# A Lesson in Binder Design: Reading a Charged and Greasy Surface

How does a small protein hold a surface that is oily in one place and positively charged in the next? That is the problem posed by the target, a putative Se/S carrier protein-like domain-containing protein from Bacillota.

Target sequence: MEYIATFFTHFGANQFCRTLKKINIKYRMMPVPRKLSSSCGTCVRFFSDDIEFSKNSDDIEGLYKIENDDYIAVFINE

On the target, a helix presents His10, Asn14, Cys17, Arg18 and Lys21. Beside it, strands and loops offer Tyr27, Arg28, Met29, Met30, Pro31, Val32, Arg34 and Thr42. Greasy side chains want greasy partners; the positive ones want acids or good hydrogen bonds.

The binder is a 74-residue minibinder that meets this site with its second and third helices.

Starting binder sequence: GSLSKEELKEALKELAEEFREVLEKMGGKSEEAYRYYNFFKFAAQSDDEEELEDYKEALEEGREVVERYKKELQ

Computed backbone of the complex, before any changes:
């Protein structure tokens, strides 16, 4: 399944990428898409079958499942 | 990698400038072009080789995006 994570800071985005690399999850950094807003302008798009590891990240502002140009919120931290 | 740290930073700066020019020609009215501009401007400021490596795929995609805008504006 494909997901996109948004972050409070660029540092958080970079830290999340290091986590994904460590567990061999394919990812891409990109600008936050027009349909989303975020505190920082960088997001991370990734493919995974399991997202339990993402629940422990303090840096994620929002996690969304990607379906046909739509973003379905899995969780949003305020 | 094939590109040096310095070459990658310069490519990111150049792409940011290309998006800035596109945005200016559009009268500042493209949210997408604006977000690409800021993304590459920030990315070009990185001094970390690992972070810069993460931007390589974004650079390739961004070049395709900016070329589409340039064709629309011809």

Every structure and every binding effect discussed here is a calculation, not a laboratory result. Each step is compared with the best design so far, which at first is the starting design.

## 1. Residues 51 and 54

Q: On the binder's helix 3, Glu51 hydrogen-bonds to target Asn14, while Asp54 pairs with Lys21 and touches Tyr27 and Met29. What does Glu51Thr/Asp54Trp do?

A: Predicted affinity falls sharply, and the starting design stays. The model no longer places either new side chain reliably, so its contacts cannot be read. A likely factor is that Trp54 has no charge to offer Lys21, though the two substitutions are not separated.

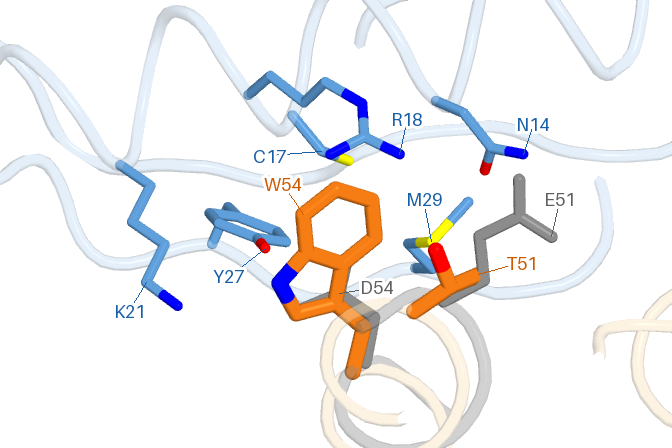
Close-up of Asp54Trp and Glu51Thr near target Asn14, Arg18, Lys21, Tyr27 and Met29, with the old side chain gray, the new one orange and the target's residues blue. These views use one predicted model apiece and draw its polar contacts as dashes; a bond that most other predictions lack is treated as absent in the text.

## 2. Residues 39 and 54

Q: Phe39, on helix 2, lies against target Met29, Met30, Pro31 and Thr42. Can Met replace it, in Phe39Met/Asp54Pro?

A: Predicted affinity is far lower, and nothing is carried forward. Neither residue has a dependable modelled position. Proline fits poorly inside a helix, which may disturb helix 3 around residue 54; how much Met39 contributes stays unknown.

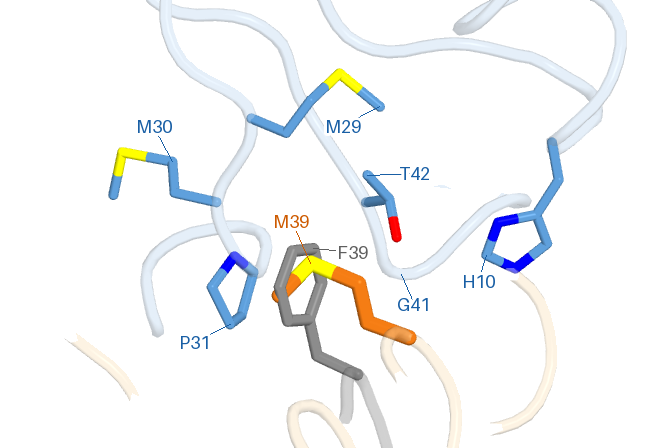
Close-up of Phe39Met near target Met29, Met30, Pro31 and Thr42.

## 3. Residues 57 and 58

Q: Glu57 forms a salt bridge with target Arg28, and its neighbor Ala58 only grazes Met29. What follows from Glu57Asp/Ala58Asp?

A: A steep drop in predicted affinity follows, so the starting design remains the best design so far. The new contacts are not resolved with any confidence. Asp57 keeps the negative charge, but Asp58 adds another beside greasy Met29, a plausible source of trouble.

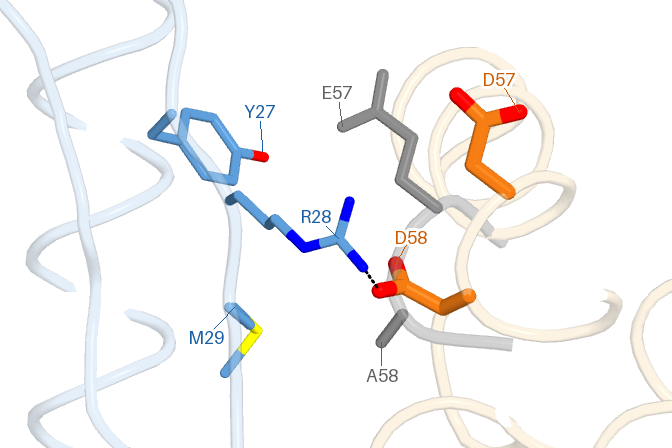
Close-up of Glu57Asp and Ala58Asp near target Tyr27, Arg28 and Met29.

## 4. Residues 39 and 51

Q: If Met is one greasy stand-in for Phe39, Leu is another. How does Phe39Leu/Glu51Asn fare?

A: Much worse: predicted affinity falls by a large margin, and both substitutions are dropped. Phe39's broad contact with Met29, Met30, Pro31 and Thr42 is no longer reliably modelled, nor is Glu51's bond to Asn14. Leu is greasy but lacks the flat aromatic ring, which may matter here.

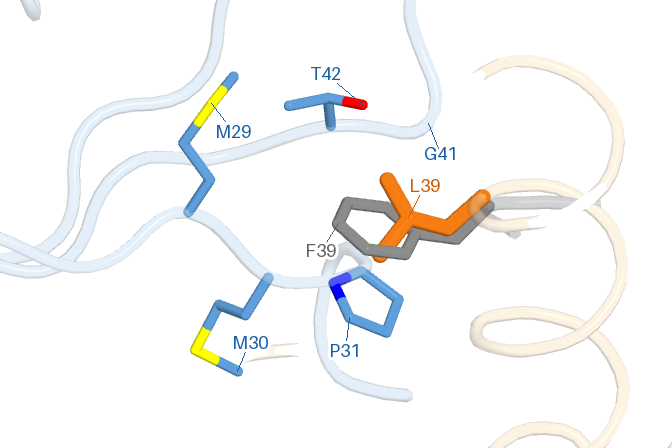
Close-up of Phe39Leu, laid onto the earlier design's pose, near target Met29, Met30, Pro31 and Thr42.

## 5. Residues 36 and 51

Q: Tyr36, on helix 2, rests on target Pro31. What happens when it shrinks, in Tyr36Ser/Glu51Gln?

A: Predicted affinity is far lower, and the starting design is kept. The model commits to no clear placement for Ser36 or Gln51. Serine is small and polar, so it probably covers Pro31 poorly, but Gln51 changes at the same time and may share the blame.

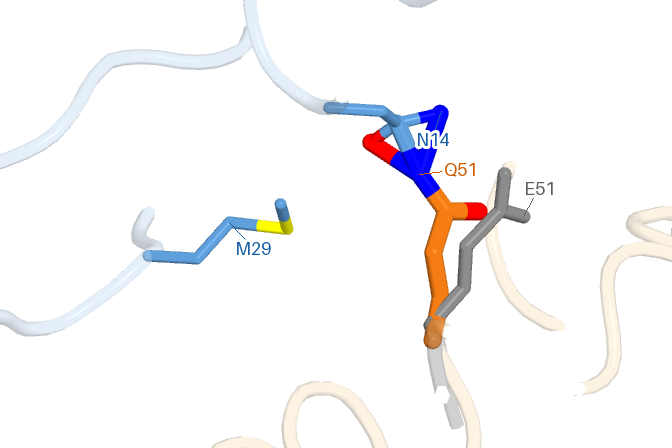
Close-up of Glu51Gln near target Asn14 and Met29.

## 6. Residues 42, 50 and 54

Q: Phe42 sits on target His10, and Glu50 pairs with Arg18. What comes of Phe42Tyr/Glu50Lys/Asp54Glu?

A: Predicted affinity drops heavily, and none of the three is retained. Their new contacts cannot be trusted. The simplest suspect is Lys50, which turns a negative partner for Arg18 into a positive one that should repel it.

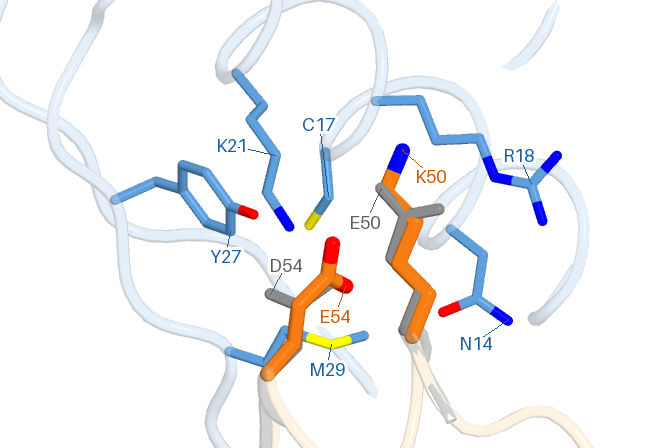
Close-up of Asp54Glu and Glu50Lys, laid onto the earlier design's pose, near target Asn14, Arg18, Lys21, Tyr27 and Met29.

## 7. Residues 31, 35 and 36

Q: At one end of helix 2, Glu31 lies on target Arg34, and Arg35's side chain hydrogen-bonds to the backbone of Val32, Pro33 and Leu36. What does Glu31Lys/Arg35Ala/Tyr36Met do?

A: Predicted affinity is lower, though not as drastically as in the earlier steps, and the starting design stands. Met36 still covers Pro31, but Lys31 finds no lasting partner and Ala35 keeps only faint contacts. Lys31 probably suffers from sharing its positive charge with Arg34. Elsewhere Arg18 switches partner from Glu50 to Glu51, while Phe39 and Tyr55 both reach His10, gains that do not rescue the design.

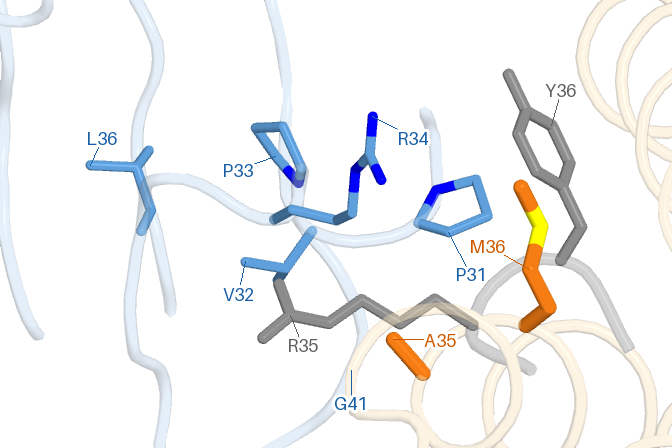
Close-up of Arg35Ala and Tyr36Met near target Pro31, Val32, Pro33, Arg34 and Leu36.

## 8. Residues 50, 54 and 55

Q: Would more aromatic surface help on helix 3, where Tyr55 already touches target Met29? The step is Glu50Trp/Asp54Phe/Tyr55Trp.

A: It does not, for predicted affinity falls steeply and the starting design is kept. No trustworthy arrangement emerges for the three rings. Two acids disappear from a region containing Arg18 and Lys21, which plausibly costs more than the added greasy surface returns.

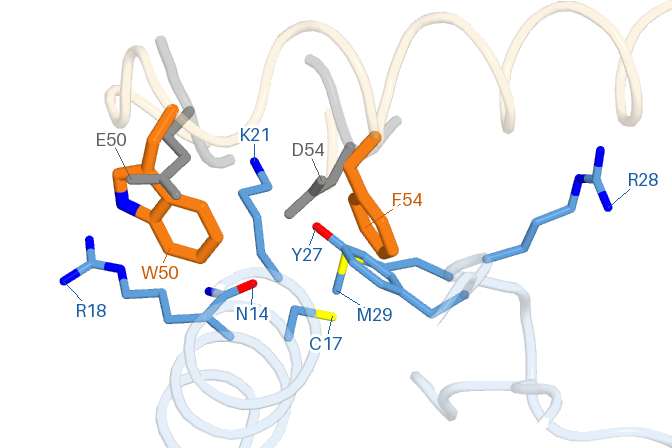
Close-up of Asp54Phe and Glu50Trp, laid onto the earlier design's pose, near target Asn14, Arg18, Lys21, Tyr27 and Met29.

## 9. Residues 42 and 51

Q: Phe42Tyr returns, now with Glu51Met. Can the two keep hold of target His10 and Asn14?

A: They keep touching both, yet predicted affinity is lower and the starting design remains. Tyr42 still lies on His10 and Met51 on Asn14. What vanishes is Glu51's hydrogen bond to Asn14, which Met cannot replace; that may explain part of the loss.

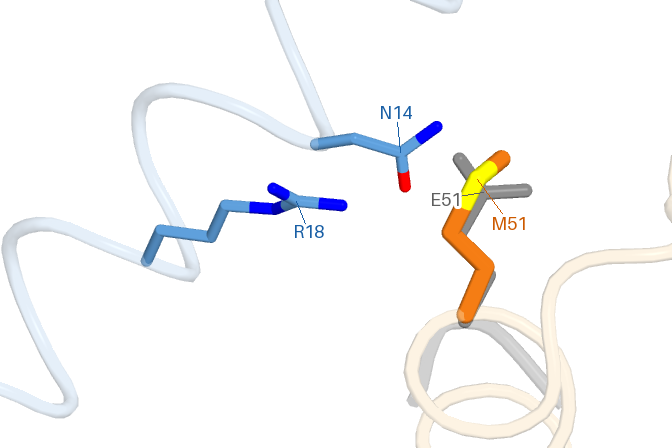
Close-up of Glu51Met near target Asn14 and Arg18.

## 10. Residues 39 and 42

Q: What if both Phe residues on helix 2 become polar, in Phe39Asp/Phe42Thr?

A: Predicted affinity plunges, and both Phe residues stay. The model offers no firm position for either replacement. Asp39 would put a charge among Met29, Met30 and Pro31, a poor match for greasy neighbors.

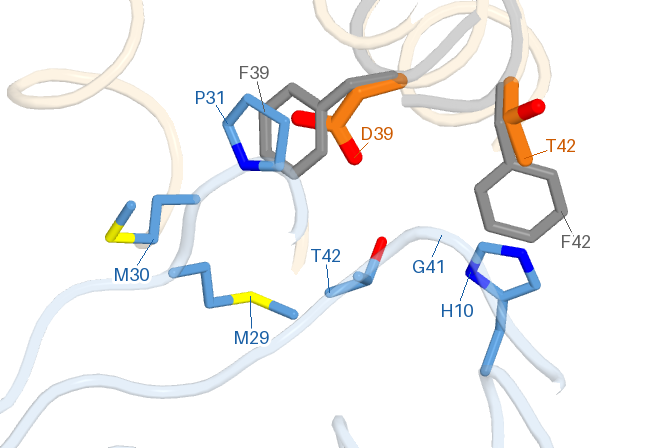
Close-up of Phe39Asp and Phe42Thr, laid onto the earlier design's pose, near target His10, Met29, Met30, Pro31 and Thr42.

## 11. Residues 54 and 57

Q: Asp54Glu keeps the charge facing target Lys21 but lengthens the side chain, while Glu57Gln keeps the length but removes the charge facing Arg28. How do they do together?

A: Badly: predicted affinity is far lower, and the starting design is unchanged. Neither side chain can be placed with assurance. Glu54 may simply be too long for the space that Asp54 fills, but the pair leaves each substitution's share open.

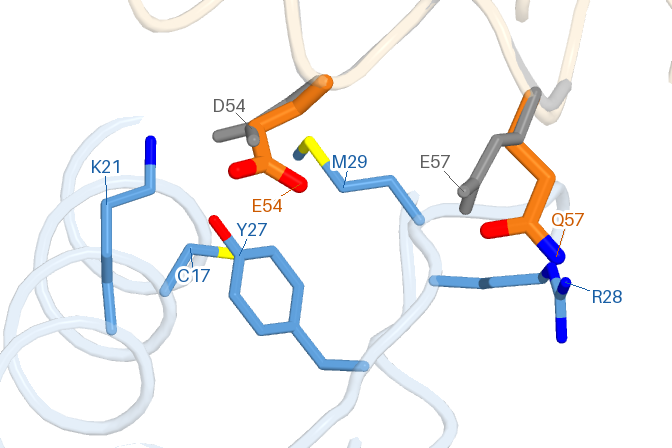
Close-up of Asp54Glu and Glu57Gln, laid onto the earlier design's pose, near target Lys21, Tyr27, Arg28 and Met29.

## 12. Residues 35, 54 and 58

Q: Three branched, greasy side chains arrive in Arg35Val/Asp54Ile/Ala58Ile. Does the target welcome them?

A: Predicted affinity falls a long way, so all three are discarded. The modelled contacts are too uncertain to interpret. Ile54 can neither pair with Lys21 nor hydrogen-bond to Tyr27 through its side chain, a likely but unisolated cost.

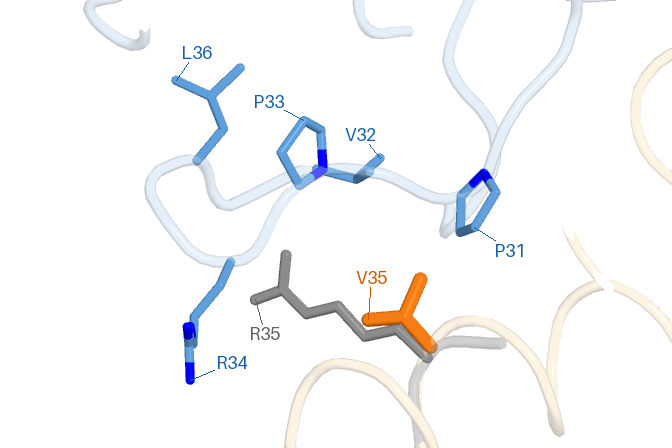
Close-up of Arg35Val, laid onto the earlier design's pose, near target Pro31, Val32, Pro33, Arg34 and Leu36.

## 13. Residues 36, 50 and 57

Q: Tyr36Gln/Glu50Phe/Glu57Ala removes an aromatic ring over target Pro31 and two acids facing Arg18 and Arg28. What is the price?

A: Predicted affinity is lower, a plain loss rather than a collapse, and the starting design holds. The new positions are again unreliable. Phe50 has no charge for Arg18, which may contribute, but three simultaneous changes prevent a firmer answer.

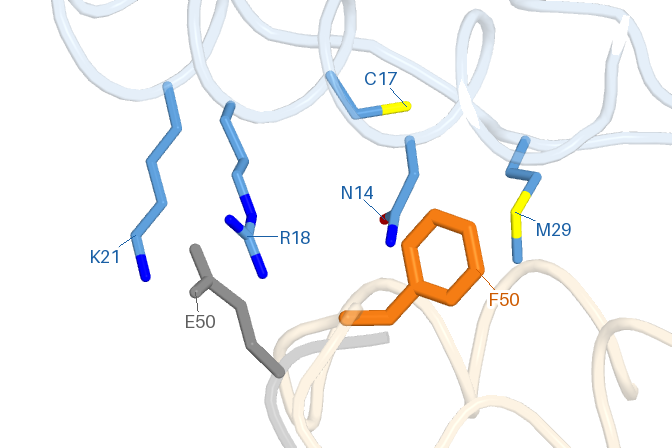
Close-up of Glu50Phe near target Asn14, Cys17, Arg18, Lys21 and Met29.

## 14. Residues 54 and 57

Q: Asp54Asn/Glu57Gln swaps two acids for their neutral amide relatives, giving up salt bridges with target Lys21 and Arg28. Can that pay?

A: It can: predicted affinity rises, and both substitutions enter the best design so far. Asn54 hydrogen-bonds to Asn14 and Tyr27 and adds contact with Cys17. Gln57's side chain bonds to the backbone of Tyr27 and Met29 while still touching Arg28. Tyr55 gains a bond to Asn14 as Glu51 loses its own. The new hydrogen bonds probably repay the lost charge pairs. Since Gln57 did poorly beside Glu54, the benefit cannot be assigned to Gln57 alone.

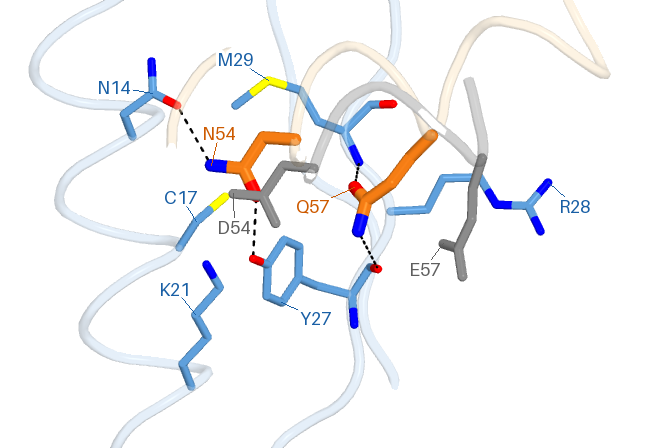
Close-up of Asp54Asn and Glu57Gln near target Asn14, Cys17, Tyr27, Arg28 and Met29.

## 15. Residues 42 and 61

Q: With Asn54 and Gln57 in place, what does Phe42His/Glu61Asp add? Phe42 covers target His10, and Glu61, further along helix 3, merely brushes Met30.

A: Predicted affinity is higher again, and both join the best design so far. His42 stays against His10 and also hydrogen-bonds to it; Asp61 forms a salt bridge with Arg28. These gains plausibly outweigh the loss of Tyr55's bond to Asn14 and Gln57's contacts with Tyr27, although the pair is never split.

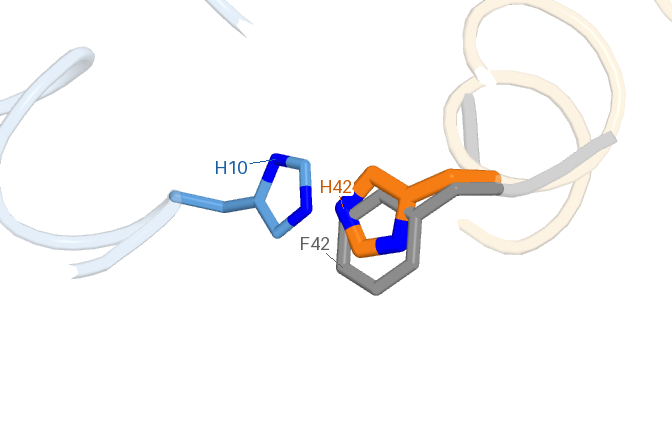
Close-up of Phe42His near target His10.

## 16. Residues 36, 51 and 58

Q: What does Tyr36Arg/Glu51Asp/Ala58Gly do to this improved design?

A: It undoes much of it: predicted affinity falls sharply, and the step 15 design stays. No dependable contacts remain to inspect at the three positions. Arg36 brings a charge to Pro31, which cannot pair with it, a reasonable partial explanation.

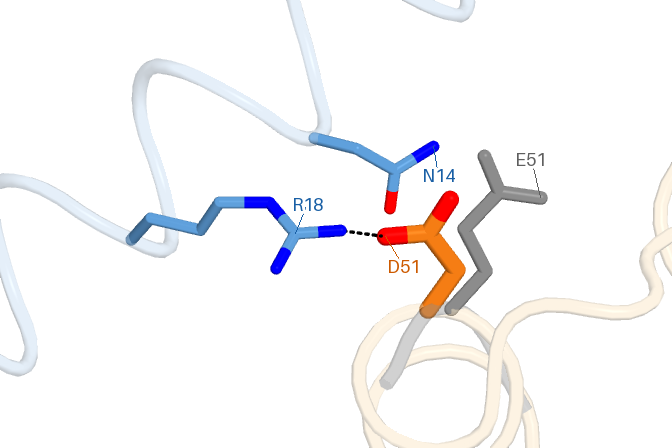
Close-up of Glu51Asp near target Asn14 and Arg18.

## 17. Residues 35, 36 and 51

Q: Arg35Asp reverses a charge near target Arg34, Tyr36Trp enlarges the ring on Pro31, and Glu51Val trades an acid for a small greasy side chain beside Asn14. What is the combined effect?

A: Predicted affinity rises, and all three are carried forward. Asp35 gives up Arg35's bonds to the target backbone but forms a salt bridge with Arg34 and touches Pro31. Glu31 now pairs with Arg34 too. Trp36 remains on Pro31 and Val51 on Asn14, where Glu51 had already lost its hydrogen bond. Matching acids to Arg34 is the clearest likely gain, though the three are untested apart.

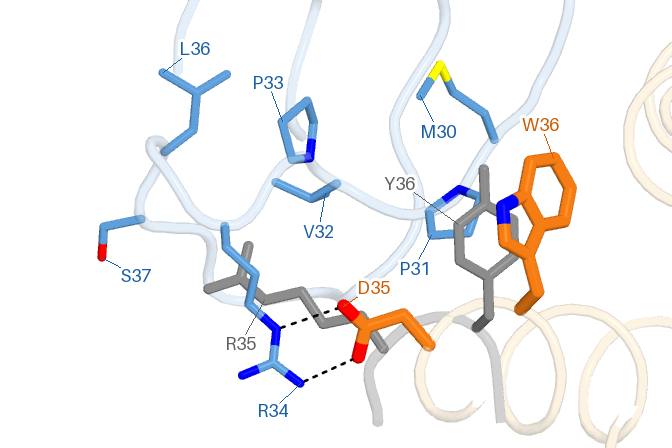
Close-up of Arg35Asp and Tyr36Trp near target Pro31, Val32, Pro33, Arg34 and Leu36.

## 18. Residues 31 and 57

Q: Glu31Gln neutralizes one partner of target Arg34, while Gln57Asp restores an acid near Arg28. Is that a fair exchange?

A: No, predicted affinity is lower, and the step 17 design is kept. Gln31 still hydrogen-bonds to Arg34 but loses the salt bridge, and Asp35 loses its contact with Pro31. Asp57 touches Arg28 without a salt bridge being modelled. The missing charge at residue 31 may be the main cost.

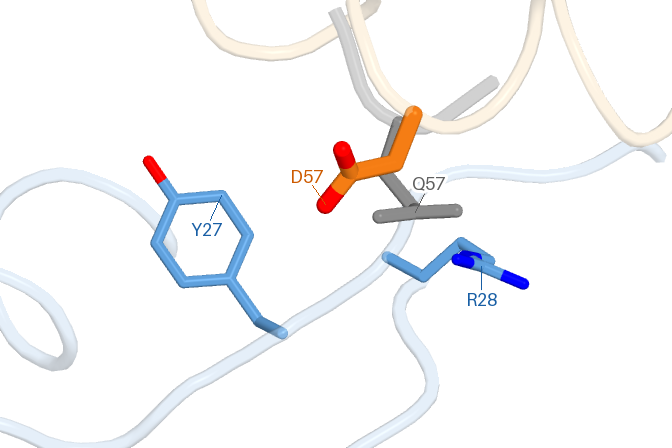
Close-up of Gln57Asp near target Tyr27 and Arg28.

## 19. Residues 31 and 50

Q: Can greasy contact replace charge at both ends of the interface, in Glu31Leu/Glu50Phe?

A: Predicted affinity falls, so neither is adopted. Leu31 still lies on target Arg34, and Phe50 covers Cys17 and Arg18, but both salt bridges are gone. Asp48 picks up Arg18, and Asp35 again leaves Pro31. Contact without charge seems a poor trade beside these arginines.

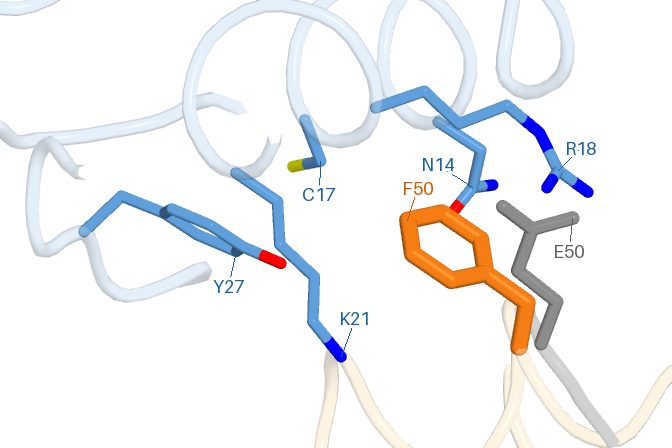
Close-up of Glu50Phe near target Asn14, Cys17, Arg18, Lys21 and Tyr27.

## What this target wants from a binder

The overall best is the step 17 design, which carries Arg35Asp, Tyr36Trp, Phe42His, Glu51Val, Asp54Asn, Glu57Gln and Glu61Asp. Its predicted affinity is far higher than that of the starting design.

Final binder sequence: GSLSKEELKEALKELAEEFREVLEKMGGKSEEAYDWYNFFKHAAQSDDEEVLENYKQALEDGREVVERYKKELQ

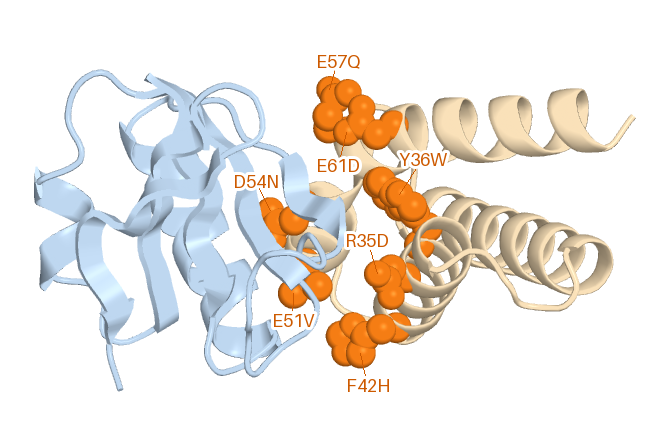
The whole final complex, with the target pale blue, the binder pale orange and the side chains that differ from the start shown as orange spheres.

The predictions favor a greasy center with acids around it. At binder position 39, keep Phe against Met29, Met30, Pro31 and Thr42; Met, Leu and Asp all appear in failed steps, though never alone. At 36, favor a large aromatic over Pro31: Tyr serves and Trp appears in the best design, while Ser, Gln, Arg and Met accompany losses.

Near the target's arginines, favor acids: Glu31 and Asp35 for Arg34, Glu50 for Arg18, and Asp61 for Arg28. Avoid Lys at 31 or 50, and do not expect greasy bulk there to make up for charge.

Position 54 favors a short side chain that can hydrogen-bond. Asn is best, Asp is workable, and Glu, Pro and bulky greasy residues go with large losses. Gln57 suits Asn54 but fails beside Glu54, so judge the two together. His42 suits His10, and Val51 is acceptable beside Asn14, but both arrive in company, so their separate worth remains open.